Interviewer: The target is a DUF1659 domain-containing protein from Lacticaseibacillus: MSRNITSQTIVYTLTDPENEAFKQVRRMNNVDPDAKDEELLAIGQAFAKLYPNAALTSTVLQQQAAIVA

The starting nanobody, numbered sequentially along its chain, is: QVQLQESGGGLVQPGGSLRLSCAASGRLSDFDLMGWFRQAPGKGREFVASIVLIGRLIDYTDSVKGRFTISRDNAKNTMYLQMNNLKPEDTATYYCARVDIGLRGSGVYAYGHWGQGTQVTVSS

This is the structural model for those sequences.
């Protein structure tokens, strides 16, 4: 008996500790269910490198799954 | 050493199309983040699109969804931005960006690289 992931979405939140007005939220659908957590987290941290003082402050994975006997 | 070379910019009329290319001098990994940013005069640099092959992560800023398509050809070490139905507000310098991502033991290492930019001007 197992759970088969049928779709997943990742949401990254980037903030700047020196600029409270800065917030970037990137939502990406259809994420490969075989992607590993450390890979997804590393990609979120890489997004932060594209902004001067950004930090990755949230990584949320939303999943829909079927329960299969 | 990684170098990024943009090409494909130019002057087009509203409704026109351009295809930007970003050629990387080093081998692209499926794990690397590749993306496009743009900067109009007097404005900050803004995110346009990104692609990471691991996880099938593709993202677009809202104002270009349905008009722009990011893609990548690892055999040619090149990323593309197909821009259709161009509007005057798309006028900007477009920059290719790459973040090399490495996973080592207890940490993540990420190094960003930028191209020199290519001008896109949408004007009648």

All structures and binding effects here are computed predictions, not laboratory measurements.

The first candidate is L103F in the binder's CDR3, where leucine touches target A42. What happens?

Designer: Predicted binding is about the same. Phenylalanine also rests on A42, so the larger ring apparently adds little. The starting sequence remains the working design.

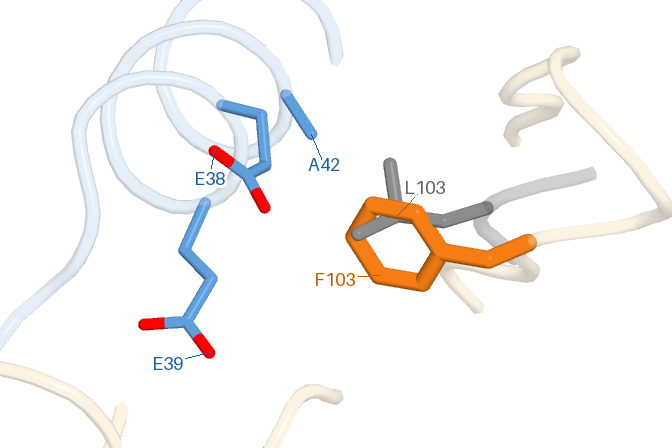
L103F near target E38, E39 and A42, with the old side chain gray, the new one orange and target residues blue. Here and below, any dashes link polar atoms that lie close in one sampled model; the text goes by what most predictions agree on, which may be fewer bonds.

Interviewer: In CDR2, R56 forms a salt bridge with target D32 and a hydrogen bond to the backbone of target N30. What about R56G?

Designer: The modelled interaction gets far weaker. Glycine only grazes target N29, N30 and D32. Losing the whole side chain probably costs both contact and loop rigidity.

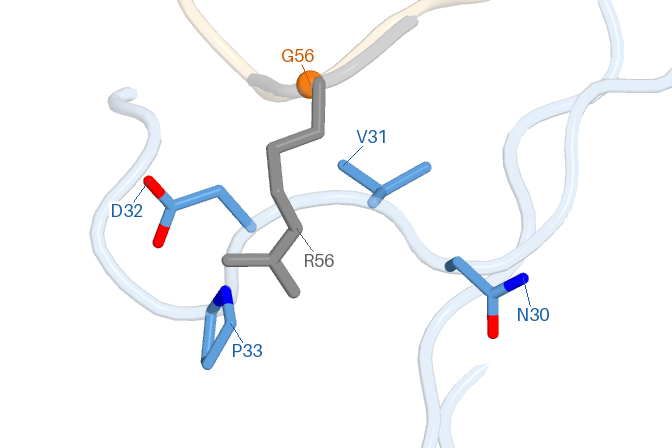
R56G beside target N30, V31, D32 and P33.

Interviewer: Next come L33I in CDR1 and A97M in CDR3. L33 lies against target A46, F47 and L50, while A97 just brushes L50.

Designer: The score hardly moves. Isoleucine keeps A46 and F47 and trades L50 for target I43, while methionine reaches L50. The pair seems to redistribute hydrophobic contact along the helix, and neither is kept.

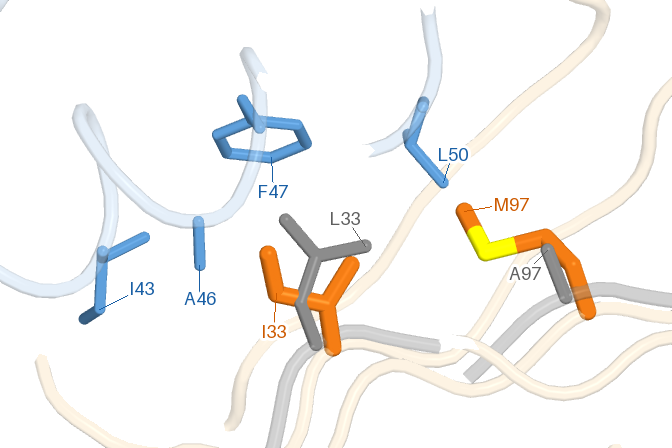
L33I and A97M with target I43, A46, F47 and L50.

Interviewer: What about S50M with D59W in CDR2? S50 touches target F47, and D59 contacts target R26 and M28, making a salt bridge with R26.

Designer: That candidate is predicted to bind much worse. Methionine touches target M28 and F47, and tryptophan still meets R26 and M28, but the salt bridge disappears. Lost charge pairing or crowding could be responsible; the two mutations can't be separated.

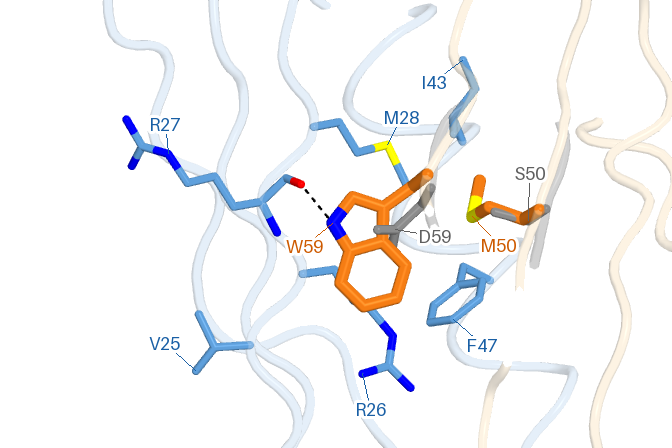
S50M and D59W near target R26, M28 and F47.

Interviewer: G55 in CDR2 makes a backbone-to-backbone hydrogen bond with target D32. How does G55I fare?

Designer: It is inferior by the score. Isoleucine reaches target A35, E39 and I43, but that hydrogen bond goes, as does binder R56's bond to N30. Binder F31 and I54 also lose E39. The new contacts apparently don't repay the disturbance.

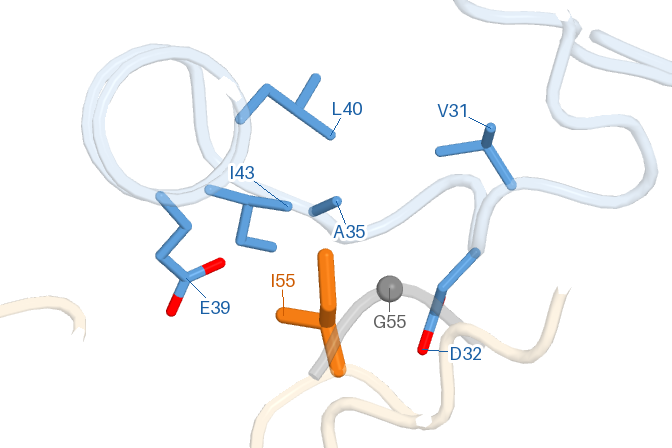
G55I among target D32, A35, E39 and I43.

Interviewer: And V108T in CDR3, where valine touches target A42?

Designer: Predicted binding is essentially unchanged. The similarly shaped but more polar threonine makes no lasting target contact, suggesting that valine's contribution is small.

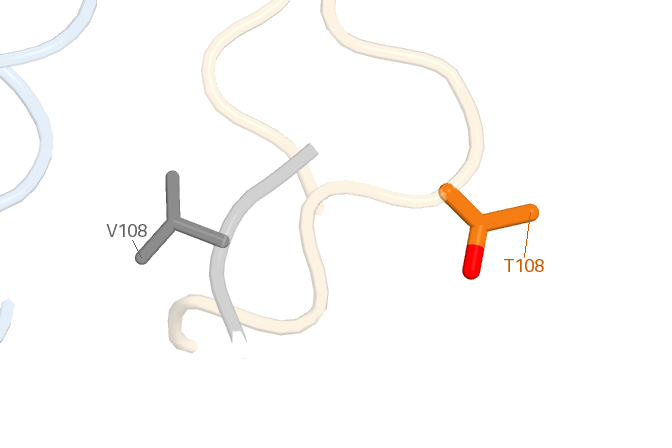
V108T, with the old binder overlaid on the new pose.

Interviewer: Suppose G55P and R56Y come together, replacing the two residues that bond to target D32 and N30?

Designer: The modelled interaction holds about level. Proline lies against target A35, E39 and I43, while tyrosine only skims N30 and D32. The salt bridge is therefore dispensable in this combination, perhaps because proline's contacts and rigidity compensate. The working design stays as it is.

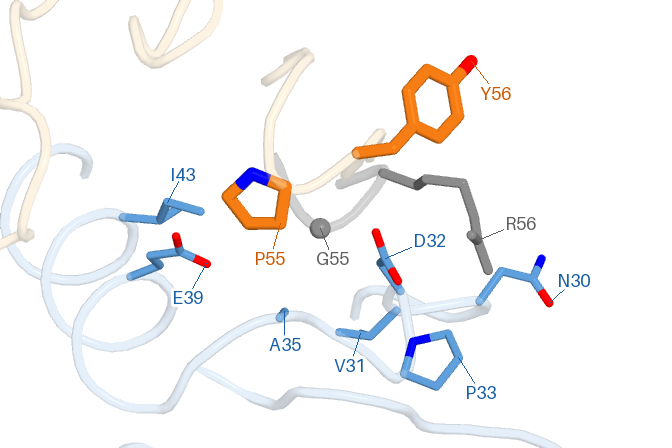
G55P and R56Y near target N30, D32, A35, E39 and I43.

Interviewer: Now L33S with L57V. L33 covers target A46, F47 and L50, and L57 in CDR2 nestles among target M28, V31, L40 and I43.

Designer: This is far inferior by the score, and the complex can't be placed reliably enough to read contacts. Both mutations shorten leucines facing hydrophobic surface, which plausibly leaves gaps, though neither can be singled out.

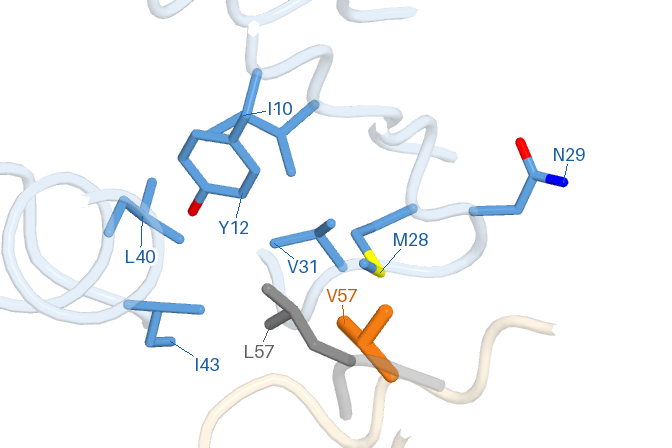
L57V with target M28, V31, L40 and I43.

Interviewer: What does G55Y do, in place of the glycine whose backbone bonds to target D32?

Designer: It is predicted to bind about equally well. Tyrosine contacts target D32, A35 and E39, and hydrogen-bonds to E39 and the backbone of K36. These gains may offset the lost D32 bond and a few contacts lost elsewhere.

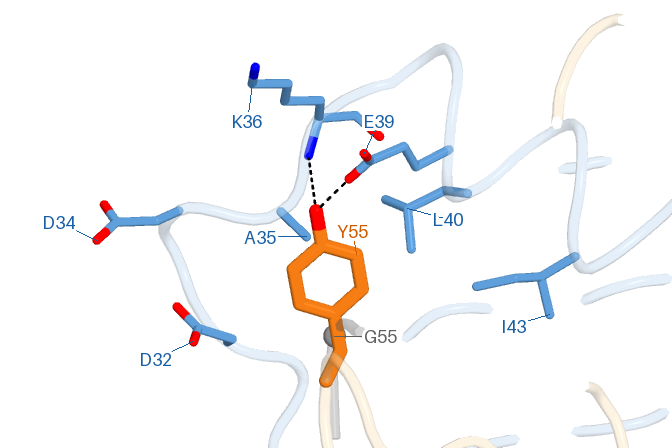
G55Y beside target D32, A35, K36 and E39.

Interviewer: Then L33M with G55M, changing the leucine on target A46, F47 and L50 and the glycine bonded to D32?

Designer: The modelled interaction weakens sharply. No trustworthy binding arrangement emerges, so contacts can't explain the drop or assign it to either methionine.

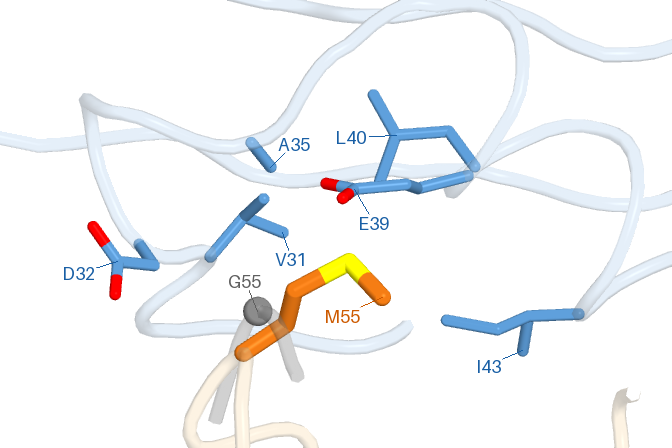
G55M near target D32, A35, E39 and I43.

Interviewer: How about L33W alone, at that same position over target A46, F47 and L50?

Designer: Predicted binding is worse. Tryptophan keeps F47 and L50 but loses A46, and binder S50 loses target F47. The ring is probably too bulky to settle as leucine does.

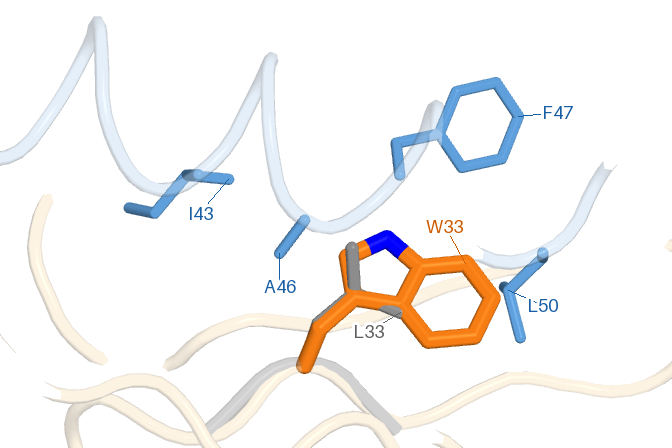
L33W against target A46, F47 and L50.

Interviewer: And L33F, putting a smaller ring in that leucine's place?

Designer: It too is inferior by the score, with the same two contacts lost. Shape seems to matter here beyond hydrophobicity alone.

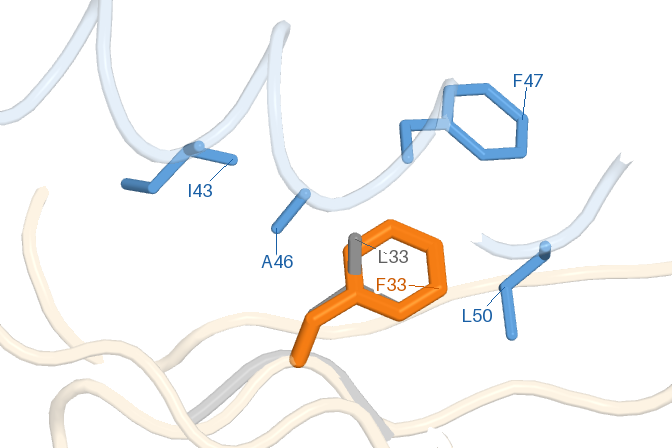
L33F with target I43, A46, F47 and L50.

Interviewer: The next candidate pairs G55Q with L103F. The glycine bonds to target D32, and the leucine touches target A42.

Designer: The modelled interaction gets weaker. Glutamine touches target A35 and I43 and hydrogen-bonds to E39, but the D32 bond and binder I54's contact with E39 vanish. Phenylalanine stays on A42. Since L103F alone is neutral, G55Q is the likelier cause.

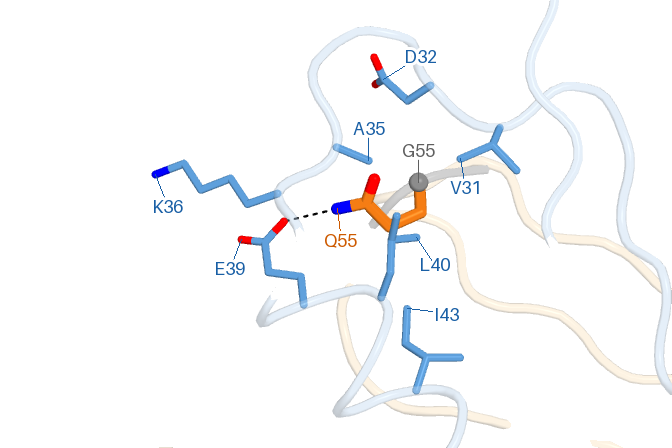
G55Q among target D32, A35, E39 and I43.

Interviewer: I101 in CDR3 rests on target I43 and A46. What follows from I101V?

Designer: There is little change by the score. The shorter valine touches target A42 instead, and one contact patch on the helix seems about as useful as the other. Isoleucine stays.

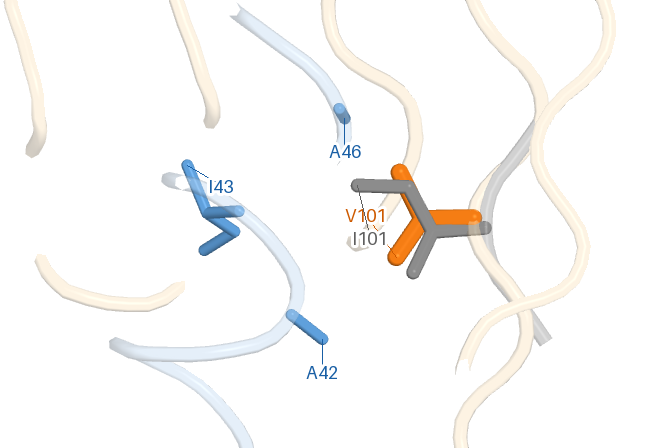
I101V beside target A42, I43 and A46.

Interviewer: What about G102E, at a CDR3 position with no persistent target contact?

Designer: It is predicted to bind better and becomes the working design. Glutamate makes no stable contact either, but binder V99 gains target K49, and binder A110 gains target A46. Replacing a flexible glycine may steady the loop. Those contacts also appear in candidates that don't improve, so they aren't a full explanation.

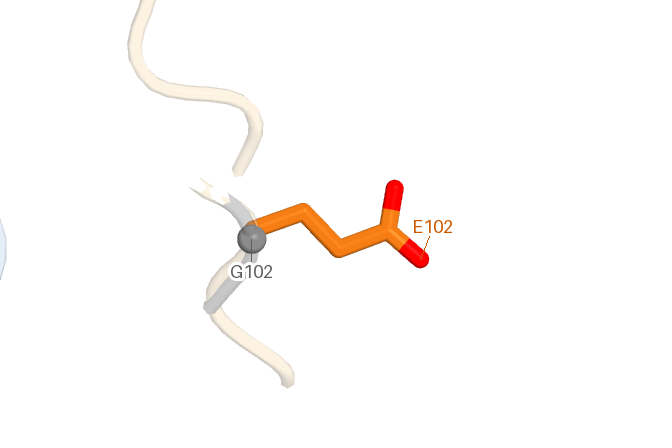
G102E, with no target residue close enough to draw.

Interviewer: On that background come A110L and G112A, both in CDR3. A110 touches target A46 and K49, while G112 has no regular partner.

Designer: The modelled interaction gets stronger, and both join the working design. Leucine spans target Q45, A46 and K49, while alanine lightly brushes K49. Binder I101 gains target A42, though binder L57 loses L40 and V108 loses Q45. Leucine plausibly covers more of the helix, including the carbon stretches of glutamine and lysine, but the credit belongs to the pair.

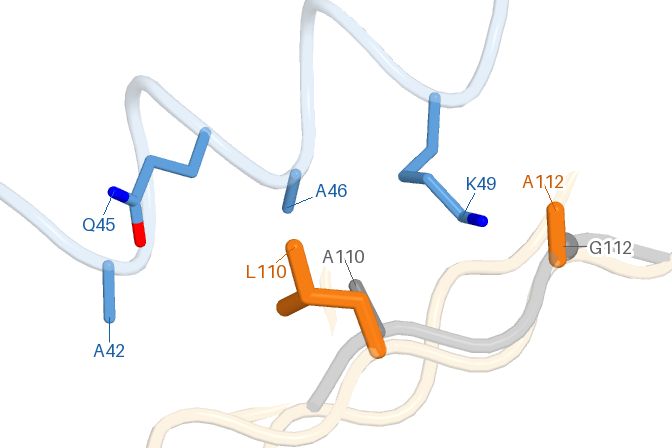
A110L and G112A near target A42, Q45, A46 and K49.

Interviewer: Now L28T with M34E in CDR1. Neither original residue keeps in contact with the target.

Designer: The pair is inferior to the working design by the score. Neither replacement engages the target, so contacts don't explain it. An effect on the binder's own structure is possible.

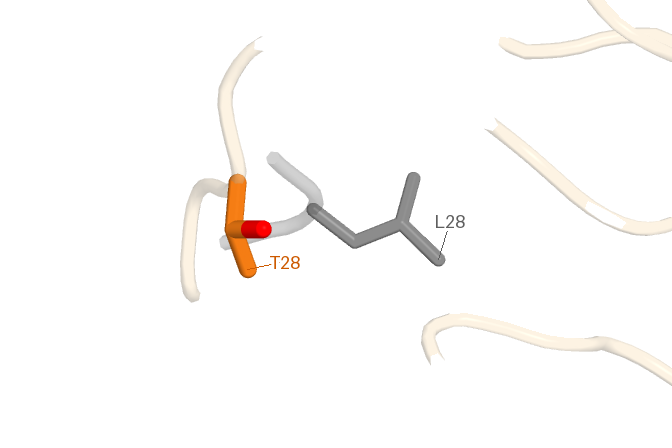
L28T, with no target residue near enough to show.

Interviewer: And M34E by itself, replacing that non-contacting methionine?

Designer: Predicted binding again worsens. Glutamate stays off the target, yet binder I54 loses target E39, G55 loses its bond to D32, and R56 loses close contact with D32, despite gains elsewhere. This methionine usually points into a nanobody's core, where a charge could unsettle nearby loops.

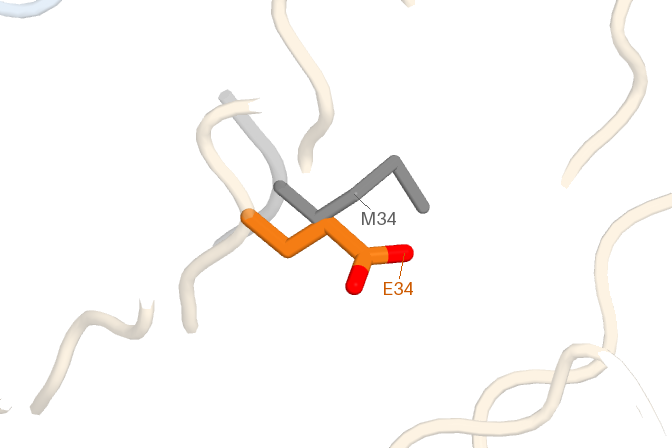
M34E, with no target residue within drawing range.

Interviewer: What about G107R, at another CDR3 glycine without a lasting target contact?

Designer: The modelled interaction is about as strong as before. Arginine finds no steady partner, probably remaining in solvent, and isn't kept.

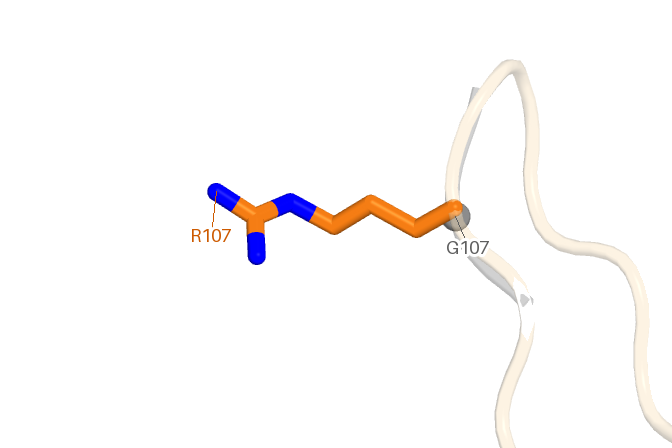
G107R, with no target residue close enough to appear.

Interviewer: Which design is best overall?

Designer: The one carrying G102E, A110L and G112A. It is predicted to bind far better than the start, with a confidently modelled interface.

Its sequence is: QVQLQESGGGLVQPGGSLRLSCAASGRLSDFDLMGWFRQAPGKGREFVASIVLIGRLIDYTDSVKGRFTISRDNAKNTMYLQMNNLKPEDTATYYCARVDIELRGSGVYLYAHWGQGTQVTVSS

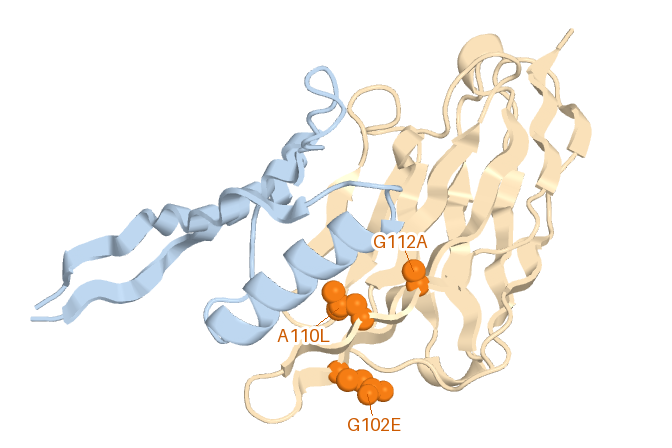
The final complex, with the target pale blue, the binder pale orange and side chains that differ from the start as orange spheres.

Interviewer: What does this target want from a binder?

Designer: The predictions favor hydrophobic coverage of the target helix bearing A42, I43, A46, F47 and L50. Binder F31, L33, V52, L57, V99 and I101 supply it, with framework F37 and W114 against L50. Position 33 suits a medium aliphatic side chain, and leucine at 57 also reaches target M28 and V31. In CDR3, they favor glutamate at 102 and leucine at 110 together with alanine at 112.

Around that surface, they favor keeping the polar anchors: binder D59 and the Y60 backbone with target R26, and binder R56 and the G55 backbone with target D32. Tyrosine at 55, or proline with tyrosine at 56, only breaks even.

They argue against aromatic rings at 33, isoleucine at 55, glycine at 56 and glutamate at 34, and against shrinking 33 and 57 together or enlarging 50 and 59 together.